Engineer: The target is an HTH-type transcriptional regulator from Halobacteria, possibly just one domain of it: MTTDDSSEDPADGDAAGPEAVERARERVIEAMERSAEIYGLNRSYGRLYGTLFFADDPVSLDELVAESGYAKSTISTAMKDMERLHLVHRRSVPGEGKKAFFEAERDFWTVLQEFLRREVRREIDTMTRALEEAEAALEGVDDERARSDLEKVRDLRRTYERSEQLVGILTGSSVDRLTGLVDRLRRE

The starting minibinder, 66 residues long, is: RRRRRRRRRRLVAMILFILFQFLFELYEELRRRAGGNEEVKELAKLVKDLLFIIYLHYEKKSEEDE

Predicted starting complex, target first:
């Protein structure tokens, strides 16, 4: 019971600050790697995003290779994928010519709004047009199954129309109203 | 190649899932606090419909990985 003799040196605290900061950053990056893995993504997505997240300035591909150890082609692919989804932004640095630099988007609300504008609105538009065409084709067909199908198509079209309305609210000038409502419900 | 498209679809699916979780929490809160307020009730209905669309889109992206 009394053999717990730690000979830890309490005088080593003069270097603890920088090492503690690096350990904290690494723990967050590792959590991001695990999150990517949970969603079936390569862990490199989490590590690369996390590296950019903690960087003070935009980071070049060569710097990302040095920091992460991933091959340049792996990094280039991940940057392109994340840039398309507004998780990462490509930047130009004066004096570096055409060299690409990257920085992370840290405002996840912005990421979600851009995703709504690009992916969800496009899907809604595609489905709405298809449902309108189906509705037109089924109207006037004197058949019981066609009438049943027509009602199903109309119900789904209305669902997509209402969803488009909400997407407009979430991504447009009504965002401040929604944010304010959520804040009042959750207490500031 | 198809493997590149699969990686992009998985990233999209992850964001869809996060968006679904956000909207589900919003729906539950709106429903719980609606009372007799018709504007809040209408917003809850819109959120419910968008949840359905997000779920269908997520299912589509997830199936393409199989």
């Amino acid at each position: 019971m009394t053999t717990d003799d730690s000979s830890e040196d309490p005088a080593d605290g003069d270097a603890a600050g920088p090492e503690a900061v690096e350990r904290a950053r690494e723990r967050v990056i590792e959590a991001m790697e695990r999150s990517a893995e949970i969603y079936g993504l390569n862990r490199s997505y989490g590590r690369l995003y996390g590296t950019l997240f903690f960087a003070d300035d935009p980071v070049s591909l060569d710097e990302l290779v040095a920091e992460s150890g991933y091959a340049k082609s792996t990094i280039s692919t991940a940057m392109k994928d994340m840039e398309r989804l507004h998780l990462v932004h490509r930047r130009s640095v004066p004096g570096e010519g055409k060299k690409a630099f990257f920085e992370a988007e840290r405002d996840f609300w912005t990421v979600l709004q851009e995703f709504l504008r690009r992916e969800v609105r496009r899907e809604i538009d595609t489905m709405t047009r298809a449902l309108e065409e189906a509705e037109a084709a089924l109207e006037g067909v004197d058949d019981e199954r066609a009438r049943s199908d027509l009602e199903k198509v109309r119900d789904l079209r209305r669902t997509y129309e209402r969803s488009e309305q909400l997407v407009g609210i979430l991504t447009g000038s009504s965002v401040d109203r929604l944010t304010g409502l959520v804040d009042r419900l959750r207490r500031e | 190649r198809r493997r590149r498209r699969r990686r992009r679809r998985r990233l999209v699916a992850m964001i869809l899932f996060i968006l679904f979780q956000f909207l589900f929490e919003l729906y539950e809160e709106l429903r719980r606090r609606a009372g007799g307020n018709e504007e809040v009730k209408e917003l809850a209905k819109l959120v419910k419909d968008l949840l359905f669309i997000i779920y269908l889109h997520y299912e589509k992206k997830s199936e393409e990985d199989e």

Where is the site?

Analyst: It is a mostly helical surface that includes the target's Tyr39, Leu85, Phe115 and Leu166. The binder has two helices and initially no reliable placement there. Every structure and outcome here is computed, with no assay behind it.

Engineer: What happens with the binder substitutions V12W, I53R and H57Y?

Analyst: Val12 is in the first helix, Ile53 and His57 in the second, all without dependable contacts. The design ranks worse. Its placement stays uncertain, so contacts offer no explanation.

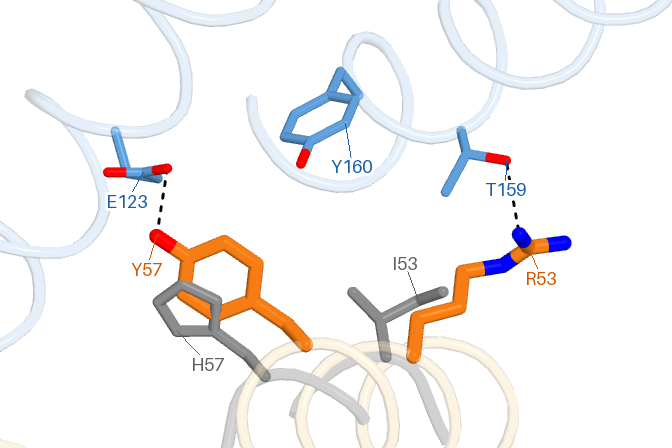
I53R and H57Y near target Glu123, Thr159 and Tyr160, with the old binder overlaid on the new pose, old side chains gray, new ones orange and target residues blue. Throughout, dashed lines are the polar contacts of just the one model drawn; the text follows the consensus of the predictions, so the two can differ.

Engineer: And L19V with R33K?

Analyst: Neither first-helix residue has a known partner. The modelled interaction gets weaker, again without a trustworthy structure to interpret.

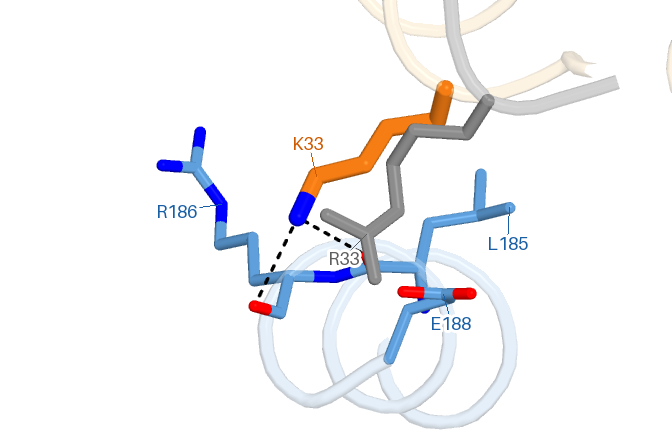
R33K near target Leu185, Arg186 and Glu188.

Engineer: What about E29A and L46V?

Analyst: Glu29 and Leu46 lie on different helices, their contacts undefined. The ranking hardly moves. Removing a charge and shortening a hydrophobic side chain leaves the binder unplaced, and the starting sequence stays.

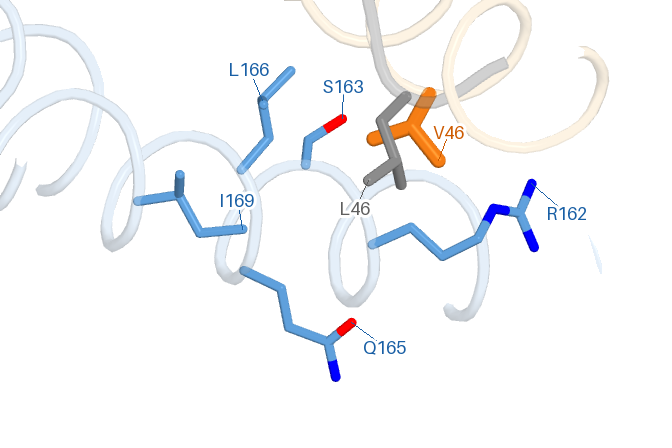
L46V near target Arg162, Gln165 and Leu166.

Engineer: How do R4K and L19Q fare?

Analyst: Both change first-helix residues with no established contacts. This design ranks worse, and its pose is too uncertain to say why.

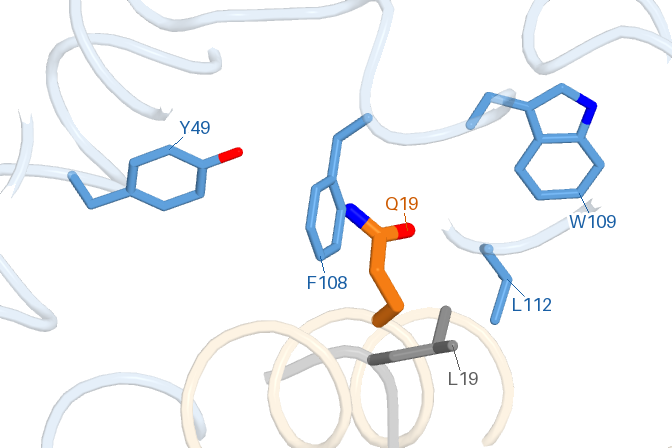
L19Q near target Phe108, Trp109 and Leu112, with the old binder overlaid on the new pose.

Engineer: What do R8M and A13R do?

Analyst: Arg8 and Ala13, in the first helix, have no defined partners either. The modelled interaction gets much stronger, and this becomes the parent sequence. A credible pose appears, with Met8 against the target's Asp81, Arg84 and Leu85, while Arg13 only grazes its Tyr39. Methionine plausibly suits the leucine and avoids repulsion from Arg84, though the substitutions are not tested separately.

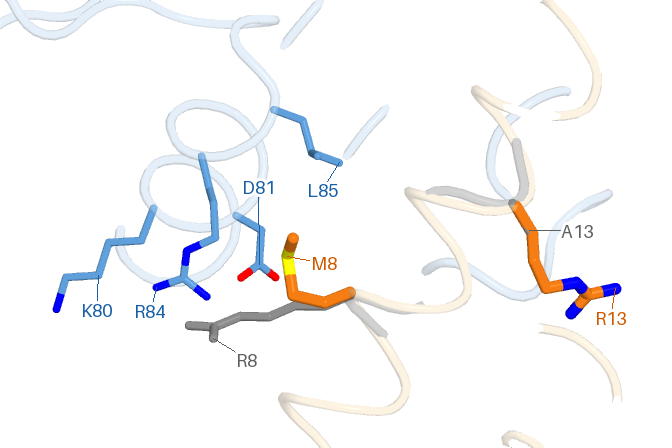
R8M and A13R, with target Lys80, Asp81, Arg84 and Leu85.

Engineer: How about M14A, L46F and V47A on that parent?

Analyst: Met14 rests on the target's Tyr39, Leu46 on its Arg162, Gln165 and Leu166, and Val47 on Leu166 too. The design ranks far worse and loses its reliable pose. The alanines may remove useful hydrophobic surface, or the phenylalanine may crowd the target helix.

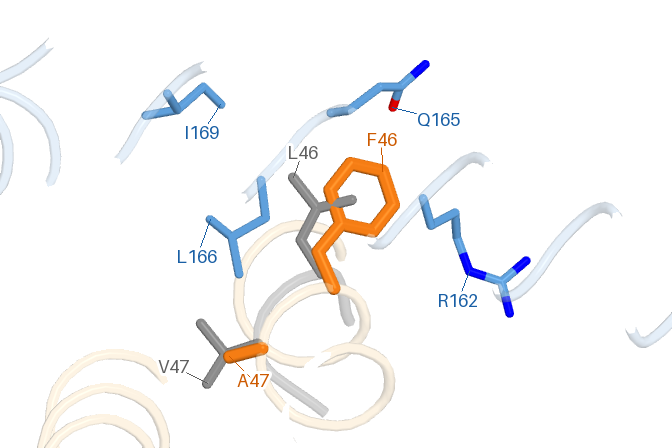
L46F and V47A near target Arg162, Gln165 and Leu166.

Engineer: And R13L with L23V?

Analyst: Arg13 brushes the target's Tyr39, and Leu23 its Leu170. The modelled interaction weakens. Leu13 sits more fully against Tyr39, but Val23 has no lasting partner, and the binder's Leu30, Val40 and Leu43 lose contacts around the target's Leu181 and Leu185. Those losses may outweigh the local gain.

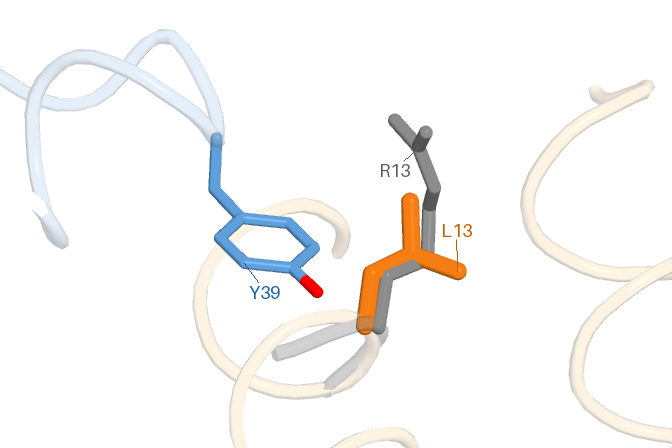
R13L beside target Tyr39.

Engineer: What comes of L11W and V12R?

Analyst: Leu11 nestles among the target's Leu41, Tyr45, Asp81 and Leu85, while Val12 meets its Leu85, Phe115 and Glu119. The ranking is much worse, with no dependable placement. Both new side chains are larger, and this largely hydrophobic patch probably lacks room for one or both.

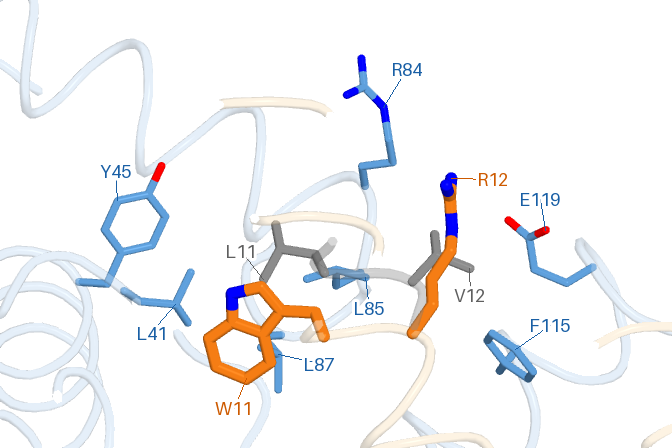
L11W and V12R near target Leu41, Tyr45, Leu85 and Phe115.

Engineer: What about L23I, L46F and L50V?

Analyst: Leu23 skims the target's Leu170, and Leu46 lies along its Arg162, Gln165 and Leu166. Leu50 contacts target Ser163, Leu166 and Val167, with a backbone hydrogen bond to Ser163. The modelled interaction gets far weaker and the pose becomes uncertain. Valine may reach too little of that surface, although L46F recurs from another poor design.

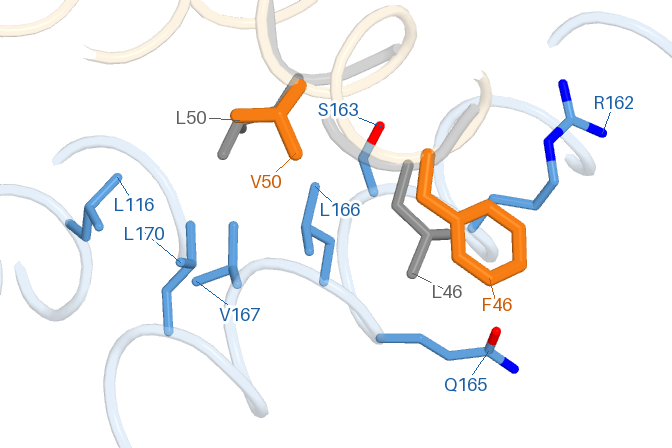
L50V and L46F near target Arg162, Ser163, Leu166 and Val167.

Engineer: And R10L, M14L and I54M together?

Analyst: Arg10 lies against the target's Gly40 and Leu41, hydrogen bonding to the Gly40 backbone. Met14 touches target Tyr39, and Ile54 target Val120. This ranks far worse, without a credible pose. Leucine cannot make that hydrogen bond, but altered hydrophobic shapes at 14 or 54 could equally be responsible.

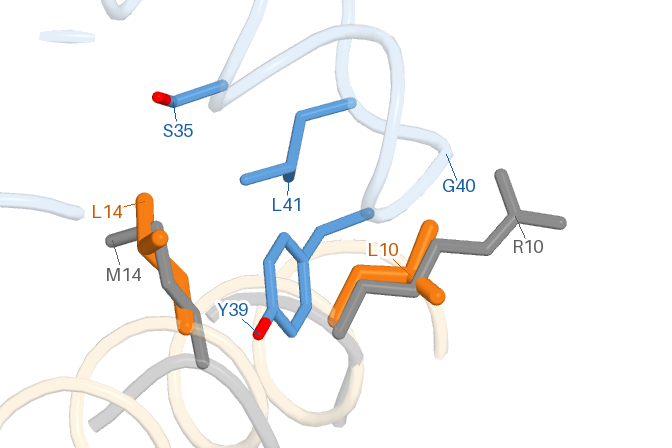
R10L and M14L near target Tyr39, Gly40 and Leu41.

Engineer: How does R33I with L50Y do?

Analyst: Arg33 has only slight contact with the target's Leu185, while Leu50 sits against its Ser163, Leu166 and Val167. The modelled interaction becomes much weaker, and the binder is no longer reliably placed. A bulky ring with a hydroxyl may fit poorly where leucine sat.

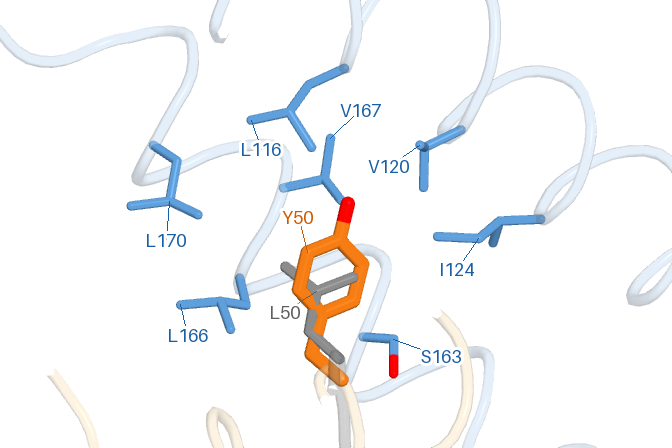
L50Y near target Ser163, Leu166 and Val167.

Engineer: What about R33I with V40L and H57M?

Analyst: Arg33 grazes the target's Leu185, and Val40 leans on it. His57 meets target Glu119 and Glu123, hydrogen bonding to the former. The design ranks better and becomes the parent sequence. Ile33 contacts target Arg186, Leu40 keeps Leu185, and Met57 lies on Val120 and Glu123. Added hydrophobic contact may compensate for losses that include the hydrogen bond and the binder's Lys61 salt bridge to Glu119. No single substitution earns the credit, but tolerating R33I here points to L50Y as the previous design's problem.

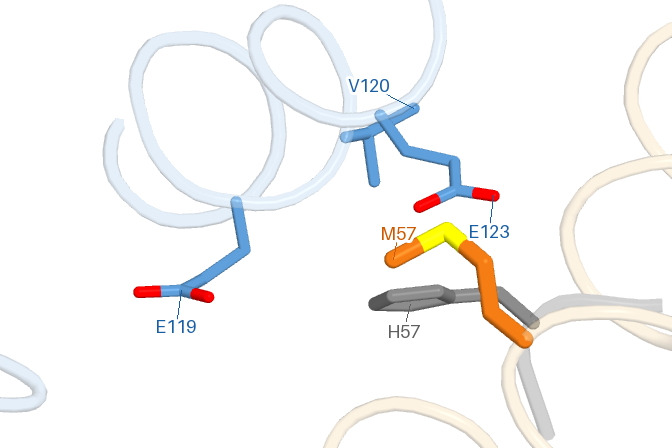
H57M beside target Glu119, Val120 and Glu123.

Engineer: Then V12P, L30Y and E39M?

Analyst: Val12 touches the target's Leu85 and Phe115, Leu30 has no consistent partner, and Glu39 just reaches target Leu185. The ranking falls sharply and the pose turns unreliable. Proline lacks the backbone hydrogen donor a helix needs, making it the likeliest cause.

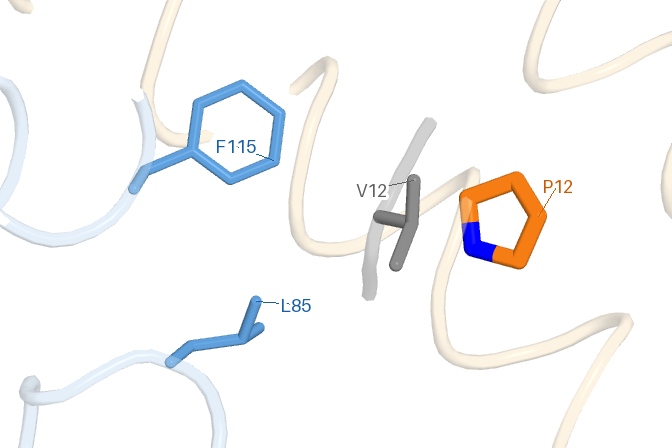
V12P near target Leu85 and Phe115.

Engineer: And V12S with D49A?

Analyst: Val12 again starts against the target's Leu85 and Phe115. Asp49 touches its Thr159, forms a salt bridge with Arg162 and has a backbone hydrogen bond to Ser163. The modelled interaction gets stronger, making this the parent sequence. Ser12 retains only Phe115, and the binder's Arg7 loses some contact with target Tyr45. Ala49 keeps the backbone bond and rests on Thr159 and Arg162. Alanine favors helices and avoids burying a charge, which may help, but the contacts alone don't explain the gain.

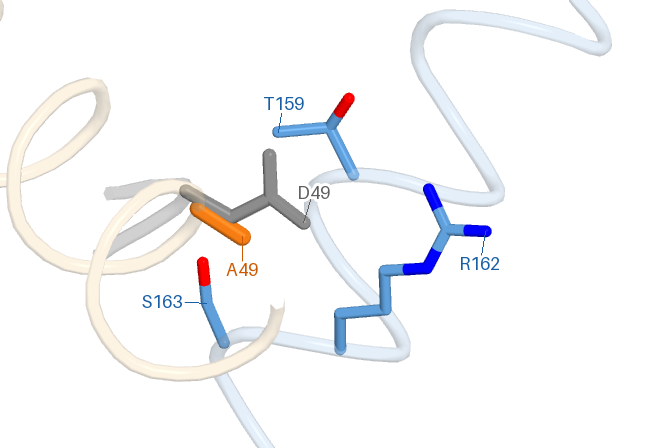
D49A beside target Thr159, Arg162 and Ser163.

Engineer: What do L46Q and E63A do?

Analyst: Leu46 contacts the target's Arg162, Gln165 and Leu166, and Glu63 has no regular partner. The ranking is essentially unchanged, so the parent sequence stays. Gln46 gives up Leu166 but keeps Arg162 and hydrogen bonds to Gln165. That target arginine also gains a salt bridge with the binder's Glu42 and a like-charged neighbor in Lys45. Gains and losses may cancel.

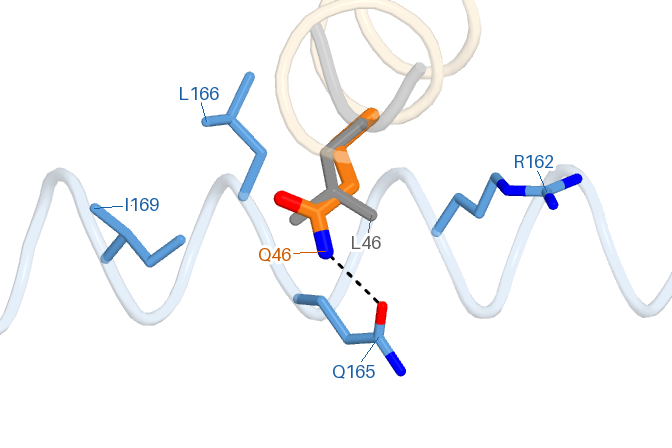
L46Q beside target Arg162, Gln165 and Leu166.

Engineer: How about R13M, A49L and M57Y?

Analyst: Arg13 brushes the target's Tyr39, Ala49 meets its Thr159, Arg162 and Ser163, and Met57 covers Val120 and Glu123. The design ranks much worse. Met13 changes little, while Tyr57 trades Val120 for a hydrogen bond to Glu119. Leu49 and Leu50 both lose their backbone bonds to Ser163, suggesting that the bulkier residue at 49 pushes the helices apart.

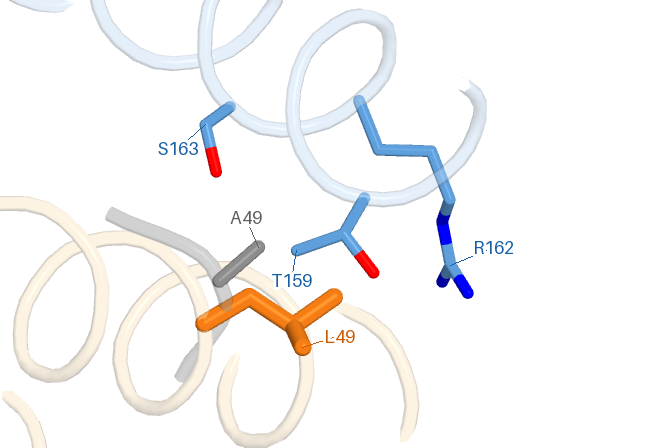
A49L beside target Thr159, Arg162 and Ser163.

Engineer: And L46P with L50V?

Analyst: Leu46 spans the target's Arg162, Gln165 and Leu166, and Leu50 its Ser163, Leu166 and Val167. The modelled interaction is far weaker. Pro46 loses Gln165, and Val50 loses Val167 and the Ser163 hydrogen bond. The binder's Ile54 leaves target Val120, while Ile53 and Met57 gain contacts. Proline may distort the second helix, and valine may underfill its site.

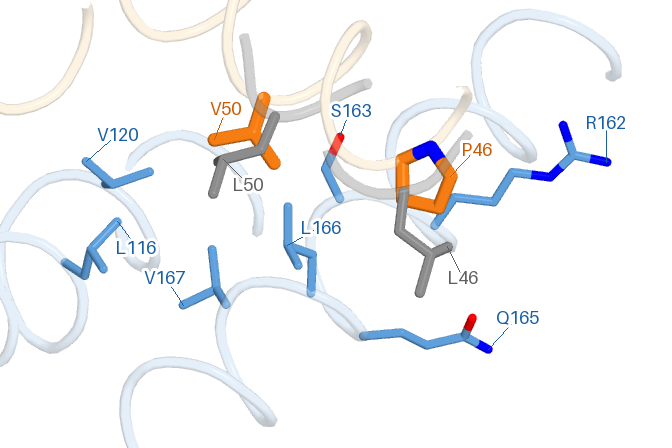
L46P and L50V near target Arg162, Ser163, Leu166 and Val167.

Engineer: What about R10L with R13A?

Analyst: Arg10 contacts the target's Gly40 and Leu41 and bonds to the Gly40 backbone, while Arg13 skims Tyr39. The ranking holds about level, and the parent sequence is kept. Leu10 preserves the packing without the bond, and Ala13 makes no stable contact. Both arginines seem dispensable, which hints that Met8 drove the early gain and that M14L or I54M hurt the earlier R10L design.

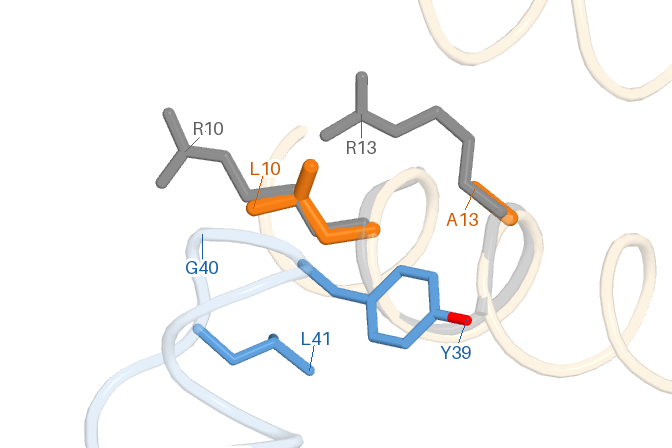
R10L and R13A near target Tyr39, Gly40 and Leu41.

Engineer: Which design comes out best overall?

Analyst: The one carrying R8M, V12S, A13R, R33I, V40L, D49A and H57M, which ranks far better than the start and has a confidently predicted interface: RRRRRRRMRRLSRMILFILFQFLFELYEELRRIAGGNEELKELAKLVKALLFIIYLMYEKKSEEDE

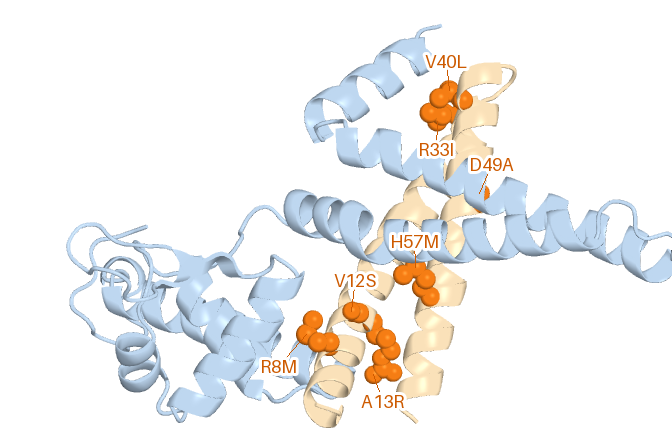
The final complex, with the target pale blue, the binder pale orange and side chains that differ from the start as orange spheres.

Engineer: So what does this target want from a binder?

Analyst: The predictions favor a long hydrophobic face across both helices. On the first, Met8, Leu11 and Ile15 gather around the target's Leu85, and Met14 and Phe17 meet its Tyr39. Binder residues Leu16, Ile18, Leu19 and Phe22 cover the target's nonpolar stretch from Phe108 to Leu116. The binder's Arg7 adds a salt bridge to Asp81 and a hydrogen bond to Tyr45.

On the second helix, the predictions favor leucine at 50 against the target's Leu166 and Val167, beside a small residue at 49 that lets the backbone approach Ser163. Phe52 and Ile53 cover target Leu156, Thr159 and Tyr160, Ile54 and Met57 meet its Val120, and Leu40 reaches its Leu185. Position 46 accepts leucine or glutamine, and 10 and 13 need not be arginine.

The predictions disfavor helix-breaking prolines, extra bulk at 11, 12 or 49, aromatic rings at 46, 50 or 57, valine at 50, and probably positive charge at 8. Since substitutions always come in groups, each of these preferences is an inference.